Mutation review of a minibinder against a DUF1272 domain-containing protein

The target was a DUF1272 domain-containing protein from Burkholderiales.

Target sequence: MQLSPERNAMLELRPSCEHCAKPLPPHAADARICSYECTFCAACAEQLLQDVCPNCGGGFVPRPIRPARDWKNGNYLGNDPARTEPKYRPVDLAAHAGLVARLRNVPPQER

Starting binder sequence: GLEYFKEKNPALFKFVMEMAKRNVRVLKKRGKSLEEVEKELRKTFFVFVFKAVFGKPEPDPELERELLEYVREQYEKAQ

The predicted pose of the binder on its target:
């Protein structure tokens, strides 16, 4: 399916944690994303991934909220819904350990 | 328990114990009490450890007791 040009640049709201499958609806306060939009719950990102993205080595930030209502310009979930298809890719934490060891003490902005 | 885990997979054991130490330090720095730290780690970190050692998420009583003791020790040592 081809998205409009605006949608091609839009943050993808994934519906669940890629590691543990915990639901992460658009309003979830505990959704975390990396710069490539890999999505994890806060517990997995912090406790298991040790704040190192397994796909890029970058850090995680809280996922921004897309509004449920049209406060301005039609930029809301009604026009730009979250994805409905889960992306379940549990991380091999033993394999992740080497990347964590290299990056744990390197601030994300210096990676 | 932890000795069995260490014998089974020494590299993962070392990583898990480092994870535990860091997780406790981070949560304490955020102002969490020991009880809150124990509760949060039971939900996610301990489940991972039980799966890694025994292939299932359910708590092993001996391993859980040892992990909680280690968590308590690290909490007392953290700033």

Every structure and outcome described here was predicted by computation, and none was measured.

The first step combined K43E+T44Q+F50L in the binder's third helix. Thr44 had rested against the target's Ala43, Gln47 and Leu48, while binder residues Lys43 and Phe50 made no consistent contact. The variant scored far below the starting design and was dropped. It could not be placed on the target with confidence. A long glutamine may have fitted poorly in the space of a compact threonine, though the other mutations could also have contributed.

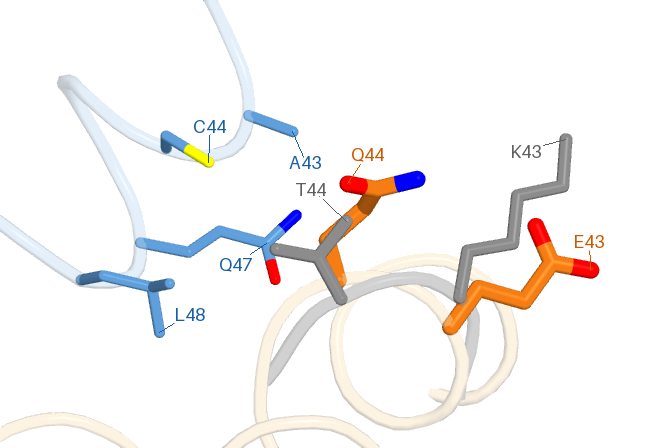
T44Q and K43E overlaid on the earlier pose, with old side chains gray, new ones orange, and target residues Ala43, Cys44, Gln47 and Leu48 blue. Dashes in these pictures mark polar contacts in a single prediction; the discussion ignores those that don't recur across predictions.

The next step made E18Q in the binder's second helix, where Glu18 had only grazed the target's Arg104. The mutation was predicted to be beneficial, and this variant became the best design so far. Gln18 made the same marginal contact. The swap removed a negative charge with little change in size, but the contacts did not explain the gain.

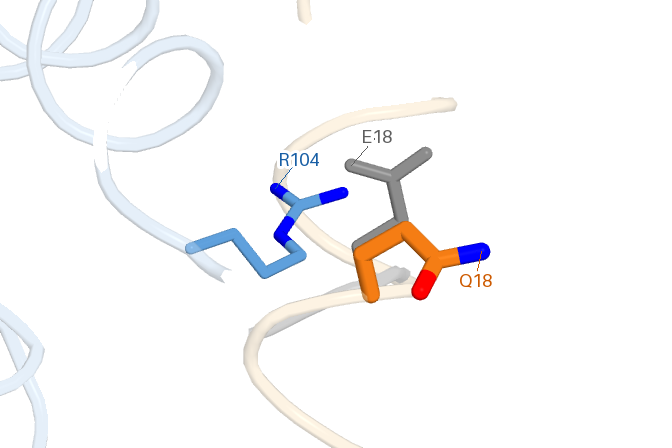
E18Q beside the target's Arg104.

With Gln18 carried forward, the binder received F15E+N23M+T44R. Phe15 had lain against the target's Ala97 and Val100, Asn23 had hydrogen-bonded to the target's Gln50 and Gln47 backbone, and Thr44 had touched the target's Ala43, Gln47 and Leu48. The combination scored far below the best design so far. The binder adopted a different pose, in which Glu15 formed a salt bridge with target Lys22 and touched target Ala43, and Met23 met target Cys20. Arg44 hydrogen-bonded through its backbone to target His19, bonded to the backbone of target Pro90, and leaned on that proline and the adjacent Val91. These contacts apparently did not compensate for the original ones.

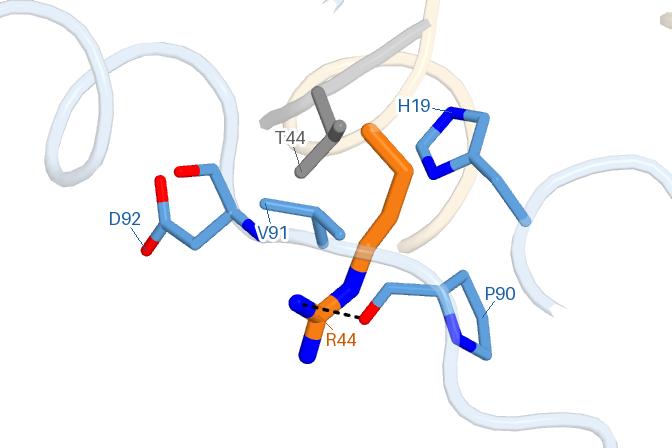
T44R with the old binder overlaid on the new pose, near target residues His19, Pro90, Val91 and Asp92.

L41Y+F45H+F48I altered the hydrophobic face of the binder's third helix. Leu41 and Phe45 had both pressed against the target's Gln47, with Phe45 adding a backbone hydrogen bond, and Phe48 had covered the target's Leu48 and Leu93. This step was predicted to be strongly deleterious and gave no reliable pose. Adding polar groups while shrinking position 48 probably spoiled the fit, although no single mutation could be blamed.

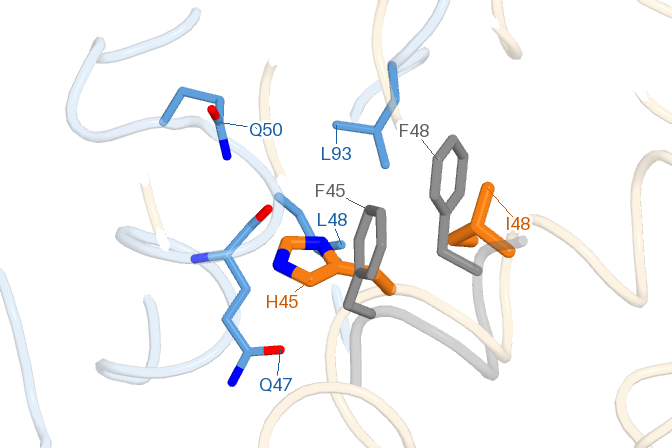
F48I and F45H overlaid on the earlier pose, with target residues Gln47, Leu48, Gln50 and Leu93.

E40H changed a glutamate in the binder's third helix that had only brushed the target's Gln47. It scored far below the best design so far, and the binder's placement became uncertain. So faint a contact did not account for so large a loss. The ring may have crowded that glutamine, or the change may have disturbed the binder itself.

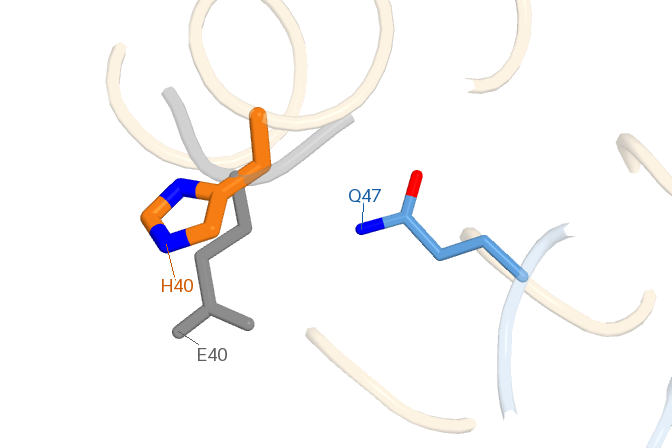
E40H next to the target's Gln47.

N23Q lengthened a binder side chain by one methylene group. Asn23 had sat against the target's Gln47, hydrogen-bonding to its backbone and to target Gln50. The mutation was predicted to be highly deleterious, and no dependable complex emerged. Because the amide was retained, the likely cause was geometry: hydrogen bonds need particular distances and angles, which a longer side chain can miss.

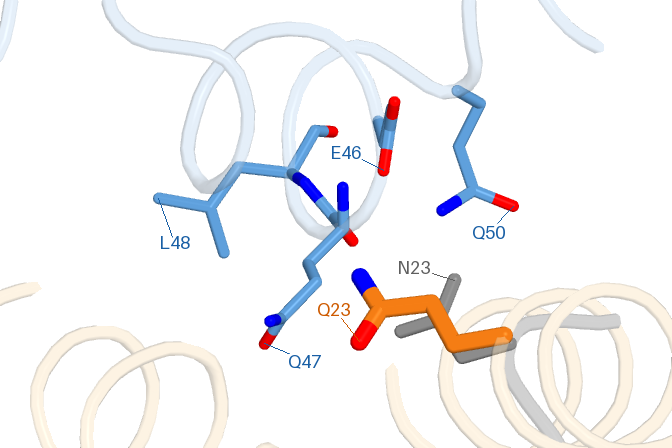
N23Q overlaid on the earlier pose, among target residues Glu46, Gln47, Leu48 and Gln50.

The following step was F15E+M19R+E40D. In the binder, Phe15 had contacted target Ala97 and Val100, Met19 had lain along target Leu48 and Gln50, and Glu40 had skimmed target Gln47. The variant scored far below the best design so far and had no trustworthy pose. A plausible reason was that two nonpolar contact residues became charged, and charges are costly to bury without a partner. The effect of Asp40 could not be separated.

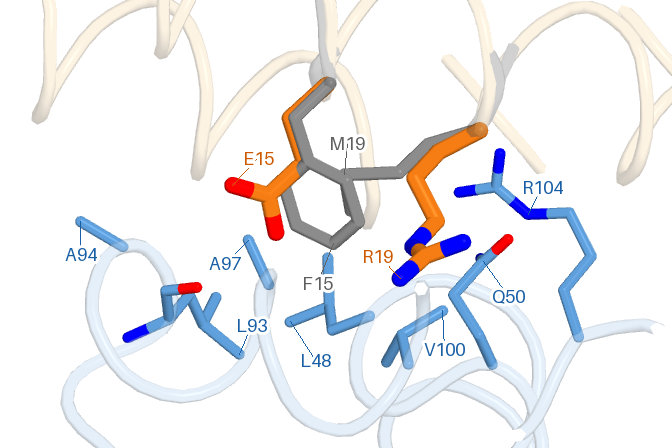
M19R and F15E overlaid on the earlier pose, with target residues including Leu48, Gln50, Ala97 and Val100.

L12A+Q18N+M19L fell entirely within the binder's second helix. Leu12 had touched target Ala94, Gln18 had just reached target Arg104, and Met19 had met target Leu48 and Gln50. Together the mutations were predicted to be strongly deleterious, leaving the binding mode unresolved. Each shortened a side chain, so the helix may have lost reach toward the target.

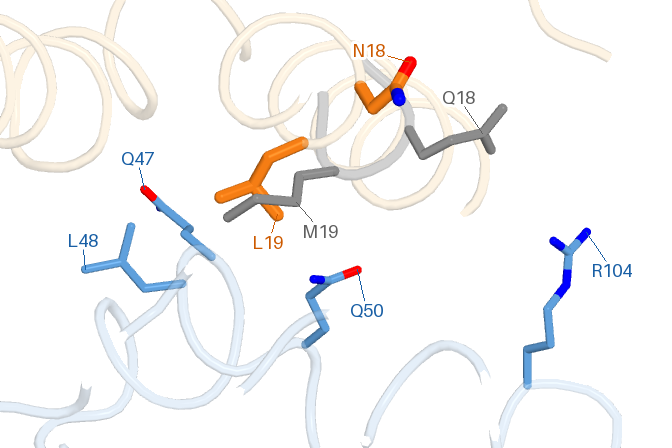
M19L and Q18N near target residues Gln47, Leu48, Gln50 and Arg104.

T44H replaced only the binder threonine that had nestled among the target's Ala43, Gln47 and Leu48. The result scored far below the best design so far. His44 kept only the contact with target Ala43, and the binder's neighbouring Phe45 stopped packing against target Gln47. This suggested that the ring was too bulky and pushed that stretch of helix away. The earlier variants with glutamine and arginine here were consistent with a size limit, though both carried other mutations.

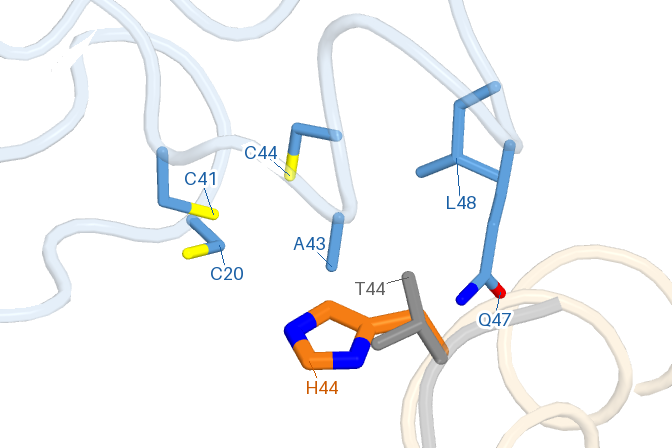
T44H with target residues Cys20, Cys41, Ala43, Cys44, Gln47 and Leu48.

Next came L12V+M19S+R30N. The binder's Leu12 had rested on target Ala94 and its Met19 on target Leu48 and Gln50, while its Arg30 had formed a salt bridge with target Glu46. The step was predicted to be deleterious by a wide margin, and the binder could not be positioned reliably. Smaller side chains at 12 and 19 offered less nonpolar surface, and asparagine could not form a salt bridge. Any of these losses may have mattered.

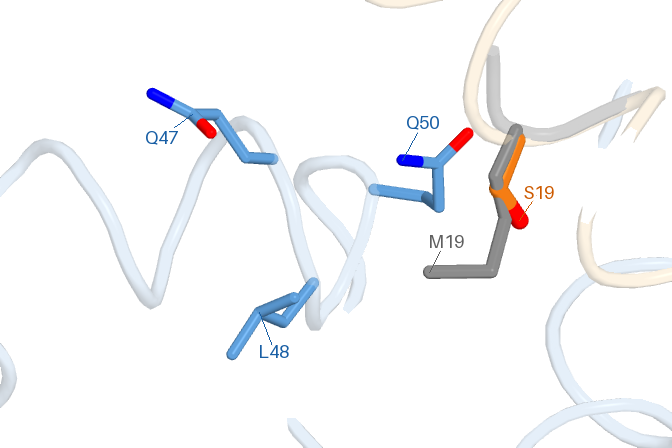
M19S overlaid on the earlier pose, beside target residues Gln47, Leu48 and Gln50.

L12K put a lysine where the binder's leucine had contacted the target's Ala94. This mutation scored far below the best design so far, with no well-defined complex. An alanine side chain offers only a methyl group and nothing to pair with a charge, so the position probably needed a nonpolar residue.

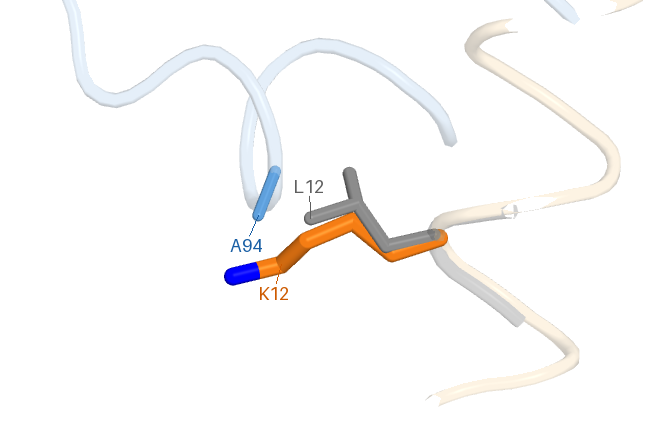
L12K overlaid on the earlier pose, next to the target's Ala94.

L12F+R30K+E40S changed three binder residues: the leucine against target Ala94, the arginine paired with target Glu46, and the glutamate that grazed target Gln47. The variant scored above the best design so far and replaced it, so all three mutations were carried forward with E18Q. Phe12 still lay against target Ala94, Lys30 preserved the salt bridge, and Ser40 gained a hydrogen bond to target Gln47. The short hydroxyl side chain may have suited that amide better than glutamate or histidine did, and phenylalanine may have supplied a broader nonpolar surface. None was tested alone, so the credit belonged to the set.

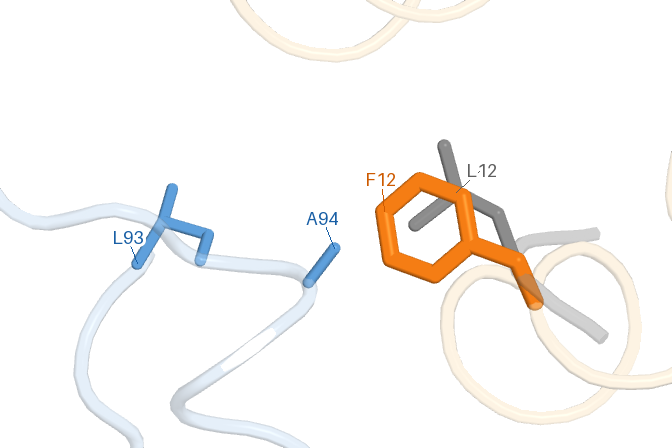
L12F beside target residues Leu93 and Ala94.

On that background, N23I replaced the binder asparagine that had hydrogen-bonded to the target's Gln50 and Gln47 backbone. It was predicted to be strongly deleterious, and the pose became uncertain. An isoleucine side chain can make neither bond. Taken with N23Q, this implied that the position depended on both the polar group and its distance from the backbone.

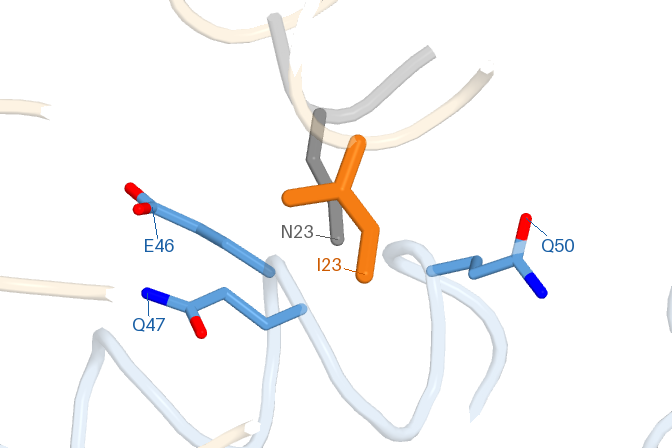
N23I near target residues Glu46, Gln47 and Gln50.

The next step applied R22K+K30R+L41F. The binder's Arg22 had leaned on target Gln50 and formed a salt bridge with target Asp51, Lys30 had paired with target Glu46, and Leu41 had touched target Gln47. The combination scored far below the best design so far and yielded no credible placement, even though every charge was conserved. Arginine at 30 had already made its salt bridge in earlier designs, so suspicion fell more on the shorter Lys22 or the bulkier Phe41, without isolating either.

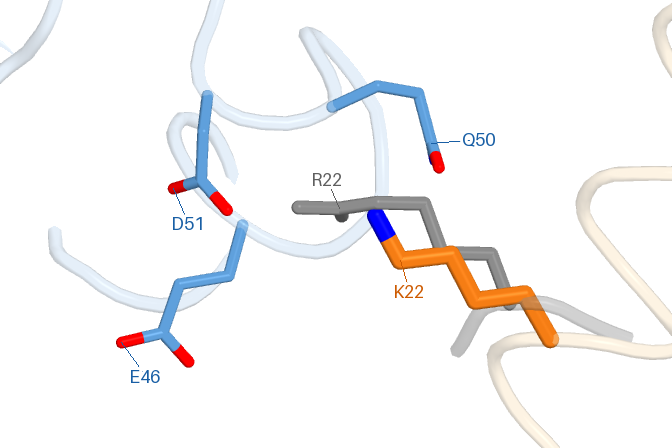
R22K with target residues Glu46, Gln50 and Asp51.

F15E+M19L+N23L changed successive turns of the binder's second helix. Phe15 had covered target Ala97 and Val100, Met19 had contacted target Leu48 and Gln50, and Asn23 had bonded to target Gln47 and Gln50. The prediction was strongly deleterious, with no convincing pose. The variant offered a charge to a nonpolar patch and a hydrocarbon to hydrogen-bonding groups, and either mismatch could have contributed.

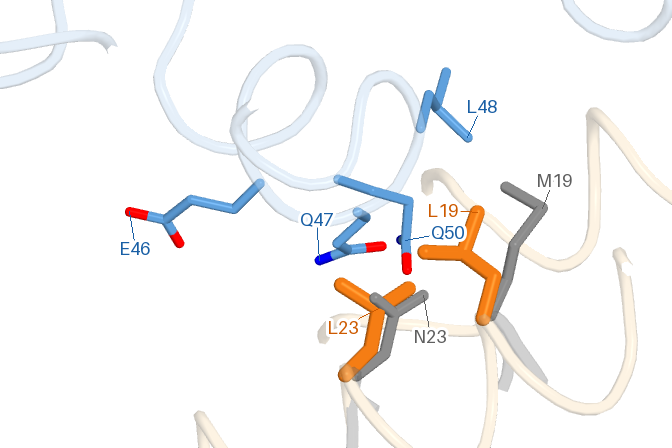
M19L and N23L overlaid on the earlier pose, with target residues Glu46, Gln47, Leu48 and Gln50.

Q18H+M19A+F45L involved both contacting helices of the binder. Gln18 had scarcely reached target Arg104, Met19 had rested on target Leu48 and Gln50, and Phe45 had met target Gln47 through packing and a backbone hydrogen bond. This variant scored far below the best design so far, and its contacts could not be assigned with confidence. Lost packing at 19 or 45 was a reasonable explanation, since leucine could in principle have kept the backbone bond.

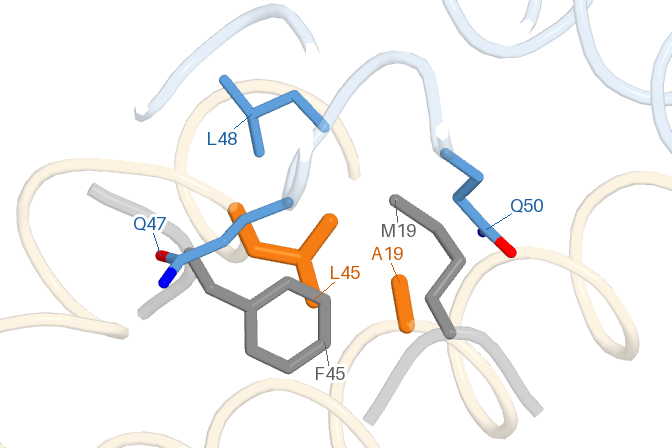
M19A and F45L around target residues Gln47, Leu48 and Gln50.

R22I exchanged the binder arginine that had lain against target Gln50 and paired with target Asp51. The mutation was predicted to be highly deleterious, and no reliable arrangement was found. Isoleucine is shorter and uncharged, which made loss of the salt bridge the likely cause.

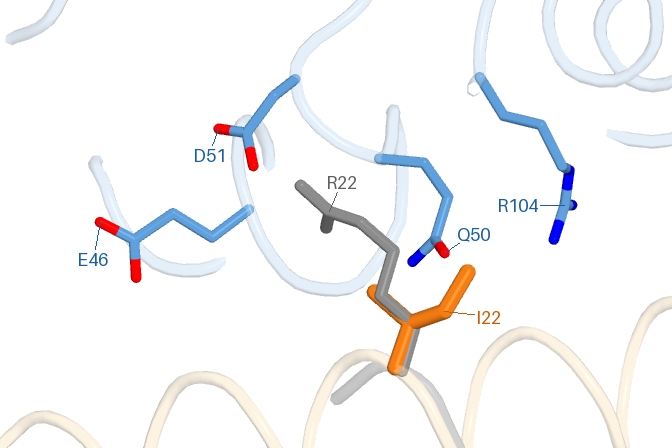
R22I overlaid on the earlier pose, near target residues Glu46, Gln50, Asp51 and Arg104.

F15R substituted the binder ring that had rested on the target's Ala97 and Val100. It scored far below the best design so far and left the pose in doubt. Arginine probably suited this nonpolar patch poorly, and the target's nearby Arg104 may have repelled it. All the combinations containing F15E had also scored poorly, consistent with a site that disfavored either charge.

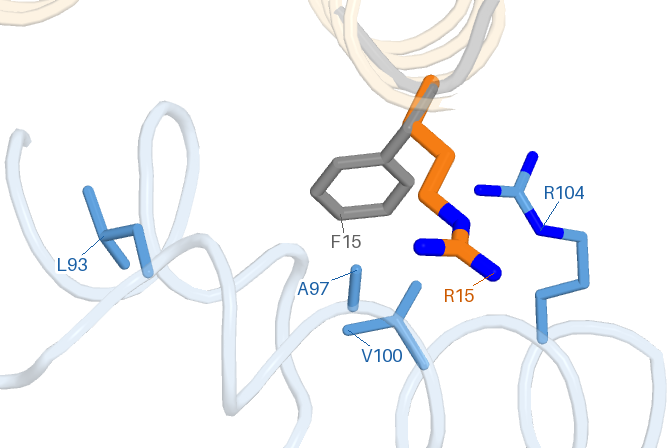
F15R overlaid on the earlier pose, with target residues Leu93, Ala97, Val100 and Arg104.

The best design overall carried L12F+E18Q+R30K+E40S. It scored far above the starting design, and its interface was predicted with confidence.

Final binder sequence: GLEYFKEKNPAFFKFVMQMAKRNVRVLKKKGKSLEEVEKSLRKTFFVFVFKAVFGKPEPDPELERELLEYVREQYEKAQ

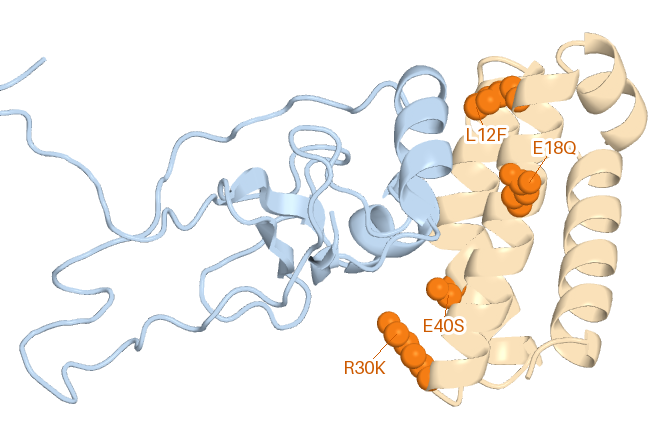
The whole final complex, with the target pale blue, the binder pale orange, and side chains that differ from the start as orange spheres.

The predictions favored a binder that surrounded the target's Gln47 and Leu48 with closely fitting side chains. On the binder, this meant asparagine at 23 for its hydrogen bonds and a compact threonine at 44, both supported by single mutations. Ser40 added a hydrogen bond, while Met19, Leu41, Phe45 and Phe48 supplied the surrounding packing. Every variant that altered one of those four scored far lower, but they were changed only in combinations, so their individual importance remained open.

Around that center, the predictions favored large nonpolar residues at binder positions 12 and 15, facing the target's Ala94, Ala97 and Val100. They also favored positive charges opposite the target's acidic residues, with arginine at binder position 22 for Asp51 and lysine or arginine at 30 for Glu46. Glutamine was preferred to glutamate at binder position 18, for no evident structural reason. The binder changes to avoid, on this computed evidence, were a charge at 12 or 15, a longer or nonpolar residue at 23, histidine at 40, added bulk at 44, and loss of the salt bridge at 22.